# Fitting an antibody to a basic patch on ribonuclease P protein

A surface crowded with arginine and lysine poses a double problem. Their charged tips need polar partners to replace the water lost on binding, while their long stems offer nonpolar surface. Such a patch, mixed with aromatic and acidic residues, is the site considered here on the ribonuclease P protein component from Hyphomicrobiales.

Target sequence: MAMVSEPQDFARKLRRQATKPEDILWELVRNRRINGLKFRRQAPLLAYTVDFLCFERKLAIEIDGNQHLADRDYDAARSVEIESHGFVLIRFRNEEVLNDRDAVVAKIRAAAEAI

Starting antibody Fv: VH: EVQLVQSGAEVKKPGASVKVSCKASGYTFTMGYIYWVRQAPGQGLEWIGEIDPQEGDKNFNEKFKSRATLTVDTSTSTAYLELSSLRSEDTAVYYCAREIVETYWGQGTLVTVSS VL: DIQMTQSPSSLSASVGDRVTITCKASQNVRFNVAWFQQKPGKAPKGLIYSAKNLASGVPSRFSGSGSGTDFTLTISSLQPEDFATYYCQQTSDPVLTFGQGTKVEIK

Computed backbone of the complex, before any changes:
């Protein structure tokens, strides 16, 4: 029997699931949902961890609101290094993931097909 | 070197269950999907299902969906196929395979179902 | 489910021959096709991934081509170790499927 816990817990769980951009993007890409491609979450890539990675197409995906780096030179150097190894790096803002999921999927699919 | 080492041959009676193990080494276990394939004597390859070791997602051939259970133990880098309600037509060699980009295969496990 | 249909079911060839095996998908699978080689009593071995890419350690006489629904595996000059059964596989949707296999036999 699935217990509905306290109303506050249920509302917080629903808000957490509905508003967390990383979980939303994962639902869009998981389980071969985009062109049969396999994505990994929080994947190691070089010296870094990227939010999502597809090895088959060398496609890395980042949600910019999840990077709490104060140093923009570090972010730029990281992007250059990743791209110099043949990866395509796609970035989304939190708002894009929350508000326009069809556009997010279309951009990921187009990047995967461009190769 | 990527290796998938499977458990030994099994002889089962109709109605029983069998659990085949597949121990992986030579790569990060959570980065590759594990899928299972069987091959009856003189026949082709039949895909049973797959599991994402990172997130637990599963996909099944409808033929096996009600009888097949796929699990992983990430602490031992081992995947398992359990097939229940065995019939004589389940007699086959059962293979595990790991897919990141290219596919690596286990050596196979012969399961014989006979009265 | 996406059906994969191989042609021919078997063929006889001599060492040095050029061998071509085709695979047709019932729907567009884009580039999501792999090819495998299997010798009697052995596990399958990956040859080609993503329709055209040679797997690690596979000789350059093997090549793959195609996209969409029509795919080809080619062996440019058949060697004695290439007599085997070959399978295509699609990975375009969550339910993966194999072709029925093509047995390549010595003439």
């Amino acid at each position: 029997m699935a217990m509905v816990s306290e109303p506050q817990d249920f509302a917080r769980k629903l808000r957490r699931q509905a508003t967390k951009p990383e979980d939303i993007l994962w639902e869009l890409v998981r389980n071969r949902r985009i062109n049969g491609l396999k994505f990994r979450r929080q994947a190691p890539l070089l010296a870094y961890t990227v939010d999502f990675l597809c090895f088959e197409r060398k496609l890395a995906i980042e949600i910019d609101g999840n990077q709490h780096l104060a140093d923009r030179d570090y972010d730029a150097a990281r992007s250059v290094e990743i791209e110099s190894h043949g990866f395509v790096l796609i970035r989304f803002r939190n708002e894009e993931v929350l508000n326009d999921r069809d556009a997010v999927v279309a951009k990921i699919r187009a990047a995967a097909e461009a190769i | 070197e990527v290796q998938l080492v499977q458990s030994g041959a099994e002889v089962k009676k109709p109605g029983a269950s069998v659990k085949v193990s597949c121990k992986a080494s030579g790569y990060t276990f959570t980065m590759g999907y594990i899928y299972w394939v069987r091959q009856a004597p003189g026949q082709g390859l039949e895909w049973i299902g797959e599991i994402d070791p990172q997130e637990g997602d599963k996909n099944f051939n409808e033929k096996f969906k009600s009888r097949a259970t796929l699990t992983v133990d990430t602490s031992t880098s081992t995947a398992y196929l359990e097939l229940s309600s065995l019939r004589s037509e389940d007699t086959a060699v059962y293979y595990c395979a790991r897919e990141i980009v290219e596919t690596y295969w286990g050596q196979g496990t012969l399961v014989t179902v006979s009265s | 489910d996406i059906q994969m249909t191989q042609s021919p079911s078997s063929l006889s060839a001599s060492v040095g021959d050029r061998v071509t095996i085709t695979c047709k998908a019932s729907q567009n699978v884009r580039f999501n096709v792999a090819w495998f080689q299997q010798k009697p009593g052995k596990a399958p071995k990956g040859l080609i991934y993503s329709a055209k890419n040679l797997a690690s350690g596979v000789p350059s006489r093997f090549s793959g081509s195609g996209s969409g629904t029509d795919f080809t595996l080619t062996i440019s000059s058949l060697q004695p170790e290439d007599f085997a059964t070959y399978y295509c596989q699609q990975t375009s949707d969550p339910v993966l499927t194999f072709g029925q296999g093509t047995k390549v036999e010595i003439k």

Residues are numbered sequentially along each chain, without an antibody numbering scheme. All structures and effects come from a predictive model, and real binding may differ. Each round is compared with the parent, the best design up to that point.

## Round 1: heavy-chain E99R and light-chain R30D

These substitutions are predicted to diminish binding sharply. In the parent, heavy-chain Glu99 forms salt bridges with target Arg32 and Lys38, and light-chain Arg30 pairs with target Glu113, although it lies near target Arg109. The variant cannot be placed reliably, but both reversals would plausibly turn a salt bridge into repulsion.

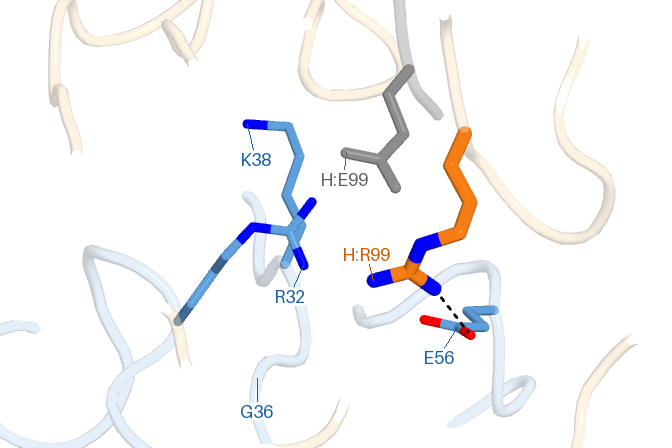
Heavy-chain E99R near target Arg32, Lys38 and Glu56, with the old side chain gray, the new one orange and target residues blue. Dashes in these pictures mark polar contacts in a single prediction; the text goes by what most predictions agree on, which may be fewer bonds.

## Round 2: heavy-chain D57I and I100L

This pair ranks better and is carried forward. Ile57 lies against target Arg30, giving up the aspartate's salt bridge there and its contact with target Asn31. Leu100 still rests on target Phe55 but lacks the backbone hydrogen bond to target Lys38. Nearby, heavy-chain Met31 reaches target Ala43. Better nonpolar fit may offset the lost polar bonds, though neither substitution can be credited alone.

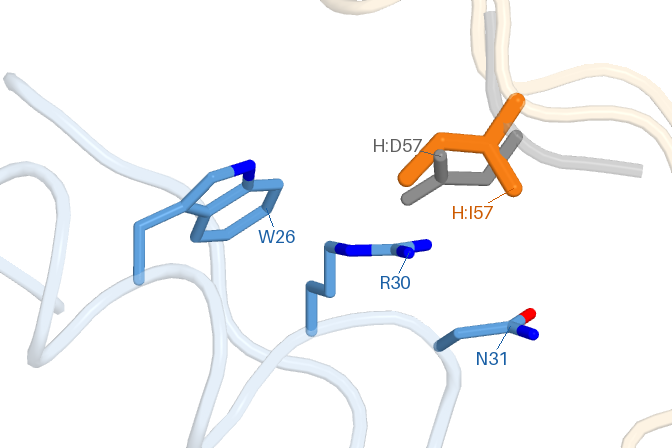
Heavy-chain D57I beside target Trp26, Arg30 and Asn31.

## Round 3: heavy-chain D52N and light-chain S92L

Predicted affinity is much lower, and no dependable complex emerges. In this parent, heavy-chain Asp52 only grazes target Trp26, and light-chain Ser92 brushes target Arg32 and Gly36. Such faint contacts do not explain the loss, although Asp52 does pair with target Arg40 in the starting design.

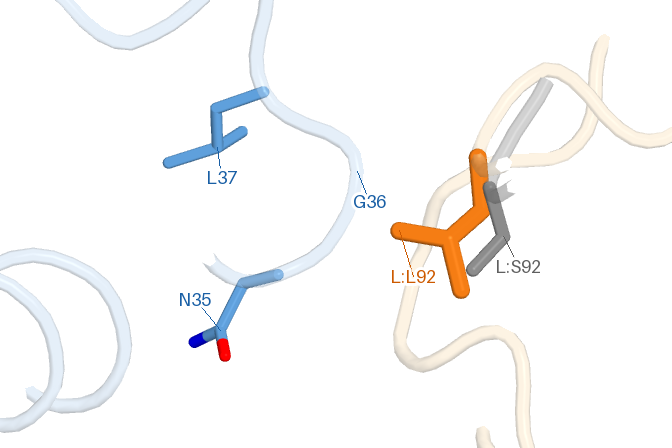
Light-chain S92L laid onto the parent's pose, near target Asn35, Gly36 and Leu37.

## Round 4: heavy-chain E50S and E55L

The result is a large predicted loss. Glu50 forms a salt bridge with target Arg32, while Glu55 pairs with target Arg41 and lies against Trp26. The variant's placement is uncertain, but removing both charges probably leaves these arginines poorly compensated.

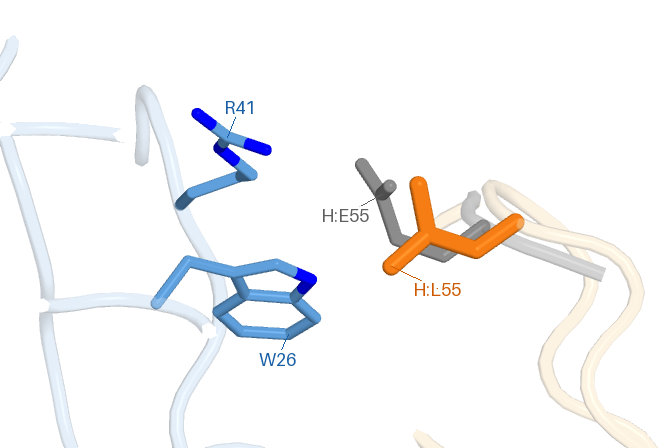
Heavy-chain E55L superposed on the parent's pose, beside target Trp26 and Arg41.

## Round 5: heavy-chain I57D and light-chain N32Q

The variant is expected to be a stronger binder and becomes the parent. Restoring heavy-chain Asp57 recovers the salt bridge with target Arg30 and the contact with Asn31. In the light chain, Asn32 hydrogen-bonds to the backbone of target Asn35, whereas the longer Gln32 leans on target Leu37. Heavy-chain Tyr33 and Glu50 also settle against target Arg32. Since aspartate returns with a gain, the advance in round 2 may owe more to Leu100, which stays.

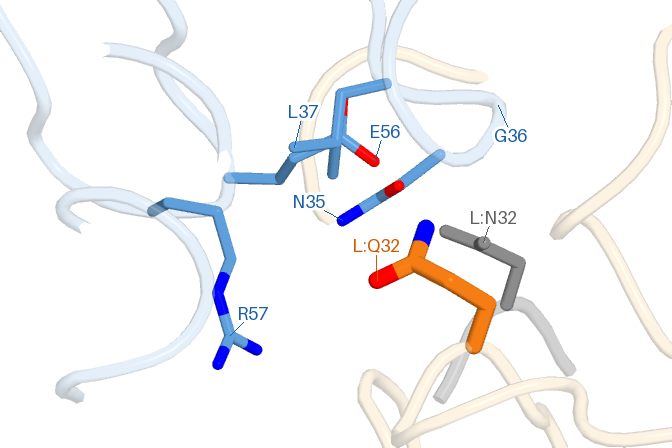
Light-chain N32Q among target Asn35, Gly36, Leu37, Glu56 and Arg57.

## Round 6: heavy-chain Y33R and light-chain P94G

This design ranks far worse, with no reliable binding mode. Heavy-chain Tyr33 sits against target Arg32, Lys38 and Arg40, so arginine would bring positive charge into an already positive cluster. Light-chain Pro94 only skims target Asn31 and Arg32, but glycine could loosen its loop.

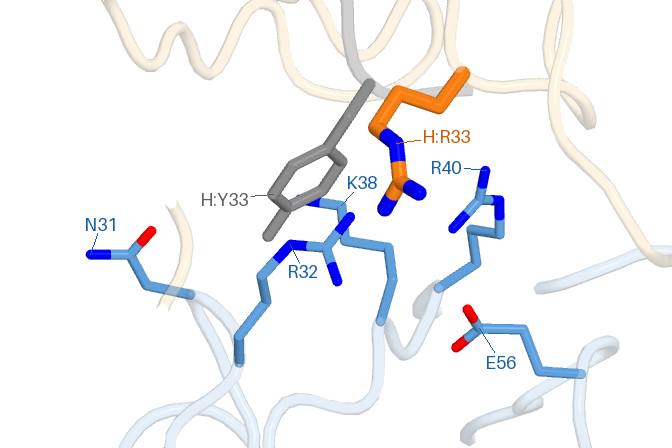
Heavy-chain Y33R with target Arg32, Lys38 and Arg40.

## Round 7: heavy-chain D57M and light-chain T91A

Together these are predicted to diminish binding. Heavy-chain Met57 touches target Arg30 and Asn31 but cannot replace the aspartate's salt bridge. Light-chain position 91 stays marginal to target Arg32, Asn35 and Gly36 with either residue. The missing charge is the more visible explanation, though it is not isolated.

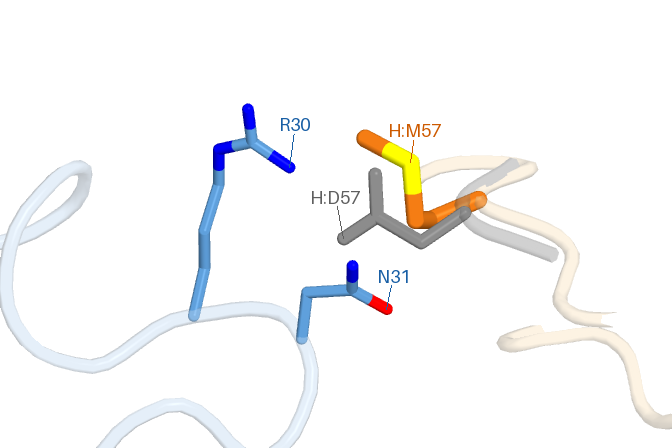
Heavy-chain D57M next to target Arg30 and Asn31.

## Round 8: heavy-chain D52Y and light-chain S92R

A much weaker binder is expected. In the current parent, heavy-chain Asp52 pairs with target Arg40, and light-chain Ser92 makes a backbone-to-backbone hydrogen bond with target Gly36. The model cannot position the variant with confidence. Tyrosine removes a charge partner, and either larger side chain might crowd the site.

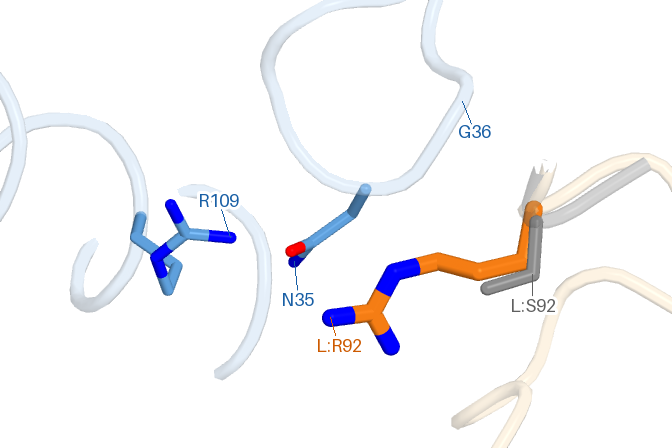
Light-chain S92R overlaid on the parent's pose, near target Asn35, Gly36 and Arg109.

## Round 9: heavy-chain N59S and light-chain S50H

Predicted affinity is lower. The shorter heavy-chain Ser59 loses the asparagine's hydrogen bond to target Asn31. Light-chain His50 hydrogen-bonds to target Glu56 and Arg57, where serine scarcely reaches. Added contacts thus need not mean improvement, perhaps because these fail to repay the lost bond or the cost of displacing water.

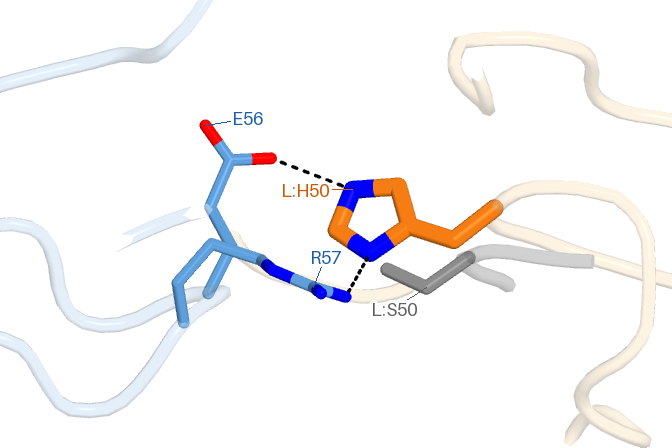
Light-chain S50H facing target Glu56 and Arg57.

## Round 10: heavy-chain D52N and light-chain D93T

The pair gives a steep predicted loss and no trustworthy structure. Heavy-chain Asn52 keeps the aspartate's shape but cannot form its salt bridge with target Arg40. Light-chain Asp93 is peripheral to target Arg32 and Gly36. D52N has now accompanied large losses with different partners, suggesting that its charge matters.

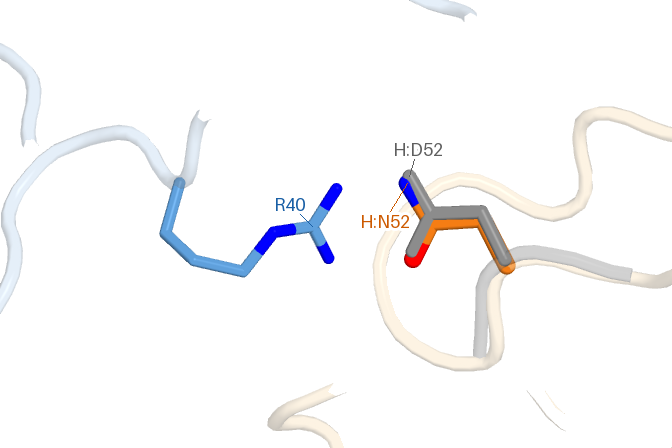
Heavy-chain D52N laid onto the parent's pose, beside target Arg40.

## Round 11: heavy-chain Y33W and Q54E

The variant ranks much worse, and its placement is unresolved. Tryptophan may be too bulky for the space Tyr33 fills among target Arg32, Lys38 and Arg40. Gln54 hydrogen-bonds to target Arg40 and the Arg41 backbone, and glutamate would remove its donor group while adding charge near heavy-chain Asp52 and Glu55.

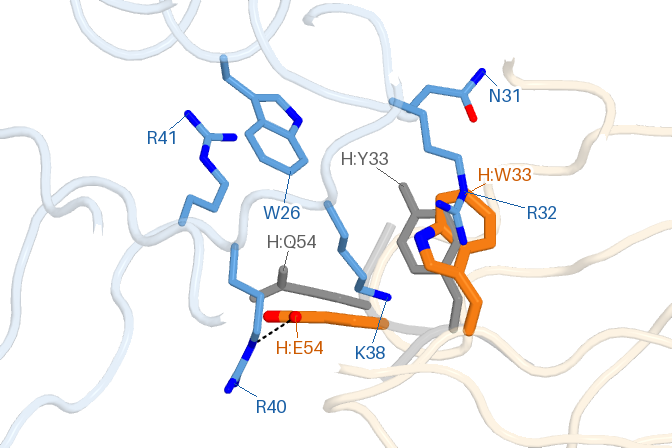
Heavy-chain Y33W and Q54E with target Arg32, Lys38, Arg40 and Arg41.

## Round 12: heavy-chain K58A and L100V

Predicted affinity is far lower. Lys58 hardly meets target Asn31, and Ala58 makes no consistent contact. Val100 still touches target Phe55, but the antibody shifts: heavy-chain Tyr33 leaves target Arg32, Gln54 loses its hydrogen bond to target Arg40, and Asp57 slips off target Asn31. The shorter valine may seat the antibody differently, or Lys58 may support its own loop.

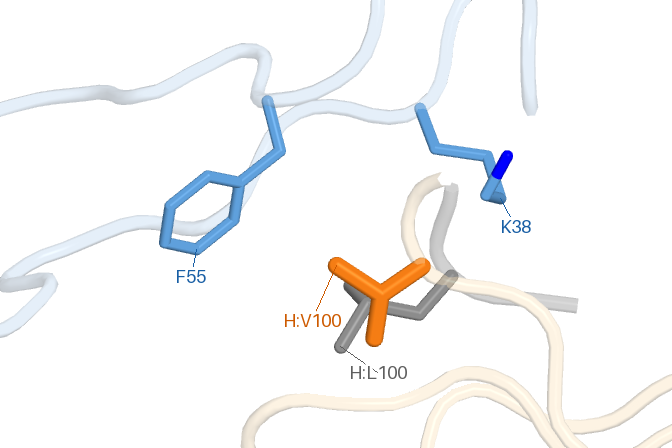
Heavy-chain L100V near target Lys38 and Phe55.

## Round 13: heavy-chain D57M and light-chain L96A

This combination ranks worse. Heavy-chain Met57 touches target Asn31, but the salt bridge with target Arg30 is gone. Light-chain Leu96 lies against target Arg32, which alanine no longer reaches consistently. Both arginines lose a partner, and either loss could contribute.

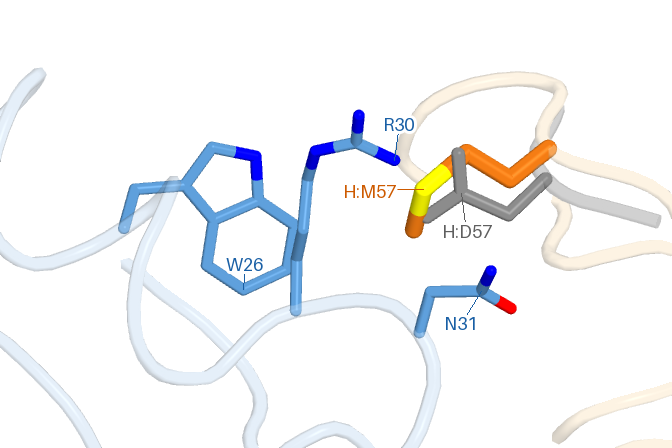
Heavy-chain D57M with target Trp26, Arg30 and Asn31.

## Round 14: heavy-chain Y33N and D57W

These substitutions are predicted to diminish binding greatly. Asn33 touches target Lys38 and hydrogen-bonds to target Arg40, but loses the ring's contact with target Arg32. The salt bridge from heavy-chain Glu50 to Arg32 also disappears, hinting that the ring helps hold that arginine in place. Trp57 touches target Asn31 but forfeits the pairing with target Arg30.

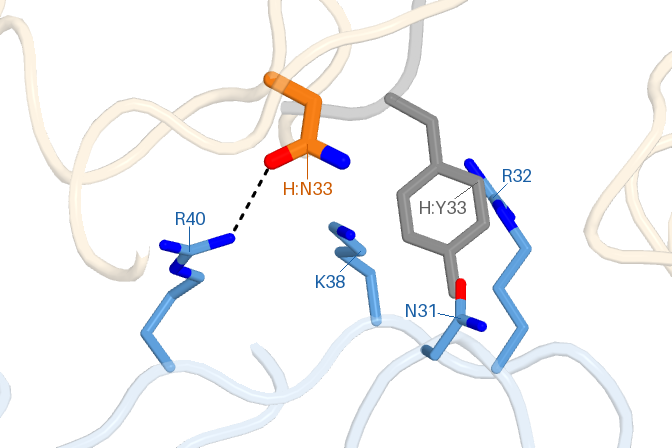
Heavy-chain Y33N among target Asn31, Arg32, Lys38 and Arg40.

## Round 15: heavy-chain Y33F and E55Q

The pair is predicted to boost binding and is carried forward. Phe33 keeps the ring contacts with target Arg32, Lys38 and Arg40, so the hydroxyl appears dispensable. Glu55 in this parent merely rests on target Trp26, whereas Gln55 also hydrogen-bonds to it and touches target Arg30. Heavy-chain Leu100 gains a backbone hydrogen bond to target Lys38, while light-chain Ser92 loses its bond to target Gly36. Either substitution, or both, may account for the gain.

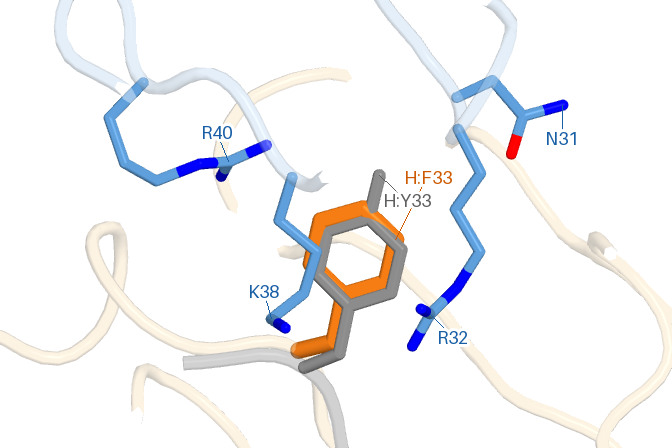
Heavy-chain Y33F against target Arg32, Lys38 and Arg40.

## Round 16: heavy-chain M31L and D52G

A large predicted loss follows, with no well-defined complex. Both original residues engage target Arg40, Met31 by close contact and Asp52 by a salt bridge. Branched leucine may fit differently, while glycine removes the charge and could make its loop more flexible.

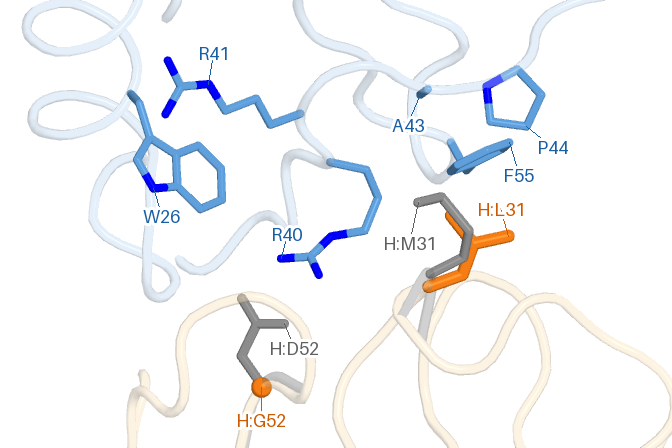
Heavy-chain M31L and D52G placed on the parent's pose, near target Trp26, Arg40, Arg41 and Phe55.

## The resulting design

The best design comes from round 15 and carries heavy-chain Y33F, E55Q and I100L with light-chain N32Q. It ranks far better than the start, and its interface is modelled with confidence.

Final sequence: VH: EVQLVQSGAEVKKPGASVKVSCKASGYTFTMGFIYWVRQAPGQGLEWIGEIDPQQGDKNFNEKFKSRATLTVDTSTSTAYLELSSLRSEDTAVYYCARELVETYWGQGTLVTVSS VL: DIQMTQSPSSLSASVGDRVTITCKASQNVRFQVAWFQQKPGKAPKGLIYSAKNLASGVPSRFSGSGSGTDFTLTISSLQPEDFATYYCQQTSDPVLTFGQGTKVEIK

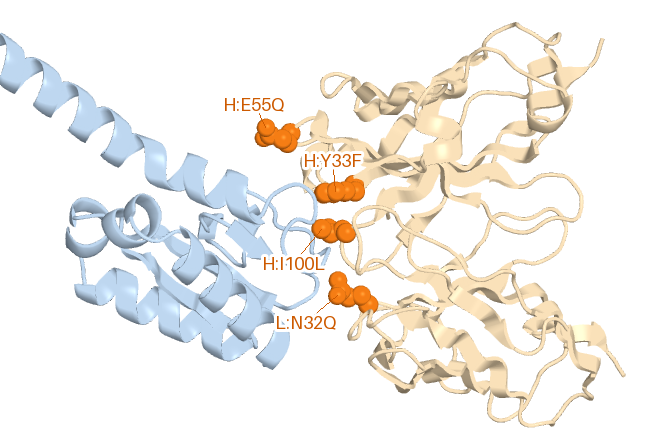
The final complex, with the target pale blue, the antibody pale orange and side chains that differ from the start as orange spheres.

## What the predictions favor

The predictions favor acidic partners placed precisely around an aromatic ring. Heavy-chain Glu50 and Glu99 meet target Arg32, Glu99 also meets Lys38, Asp52 meets Arg40, and Asp57 meets Arg30. Every variant lacking Asp52 ranks far worse, while position 57 is more forgiving. The ring at heavy-chain position 33 is best sized as phenylalanine or tyrosine.

Neutral amides suit the surroundings: heavy-chain Gln54 at target Arg40 and Arg41, Gln55 at Trp26, Asn59 at Asn31, and light-chain Gln32, finally modelled bonding to the Asn35 backbone. Heavy-chain Leu100 and Val101 cover target Phe55, light-chain Leu96 flanks target Arg32, and light-chain Arg30 pairs with target Glu113.

Because substitutions come in pairs, individual preferences remain inferences. The pattern argues against putting positive charge into the basic cluster, stripping its acidic partners, enlarging or removing the central ring, and shortening the nonpolar side chains that rest on the target.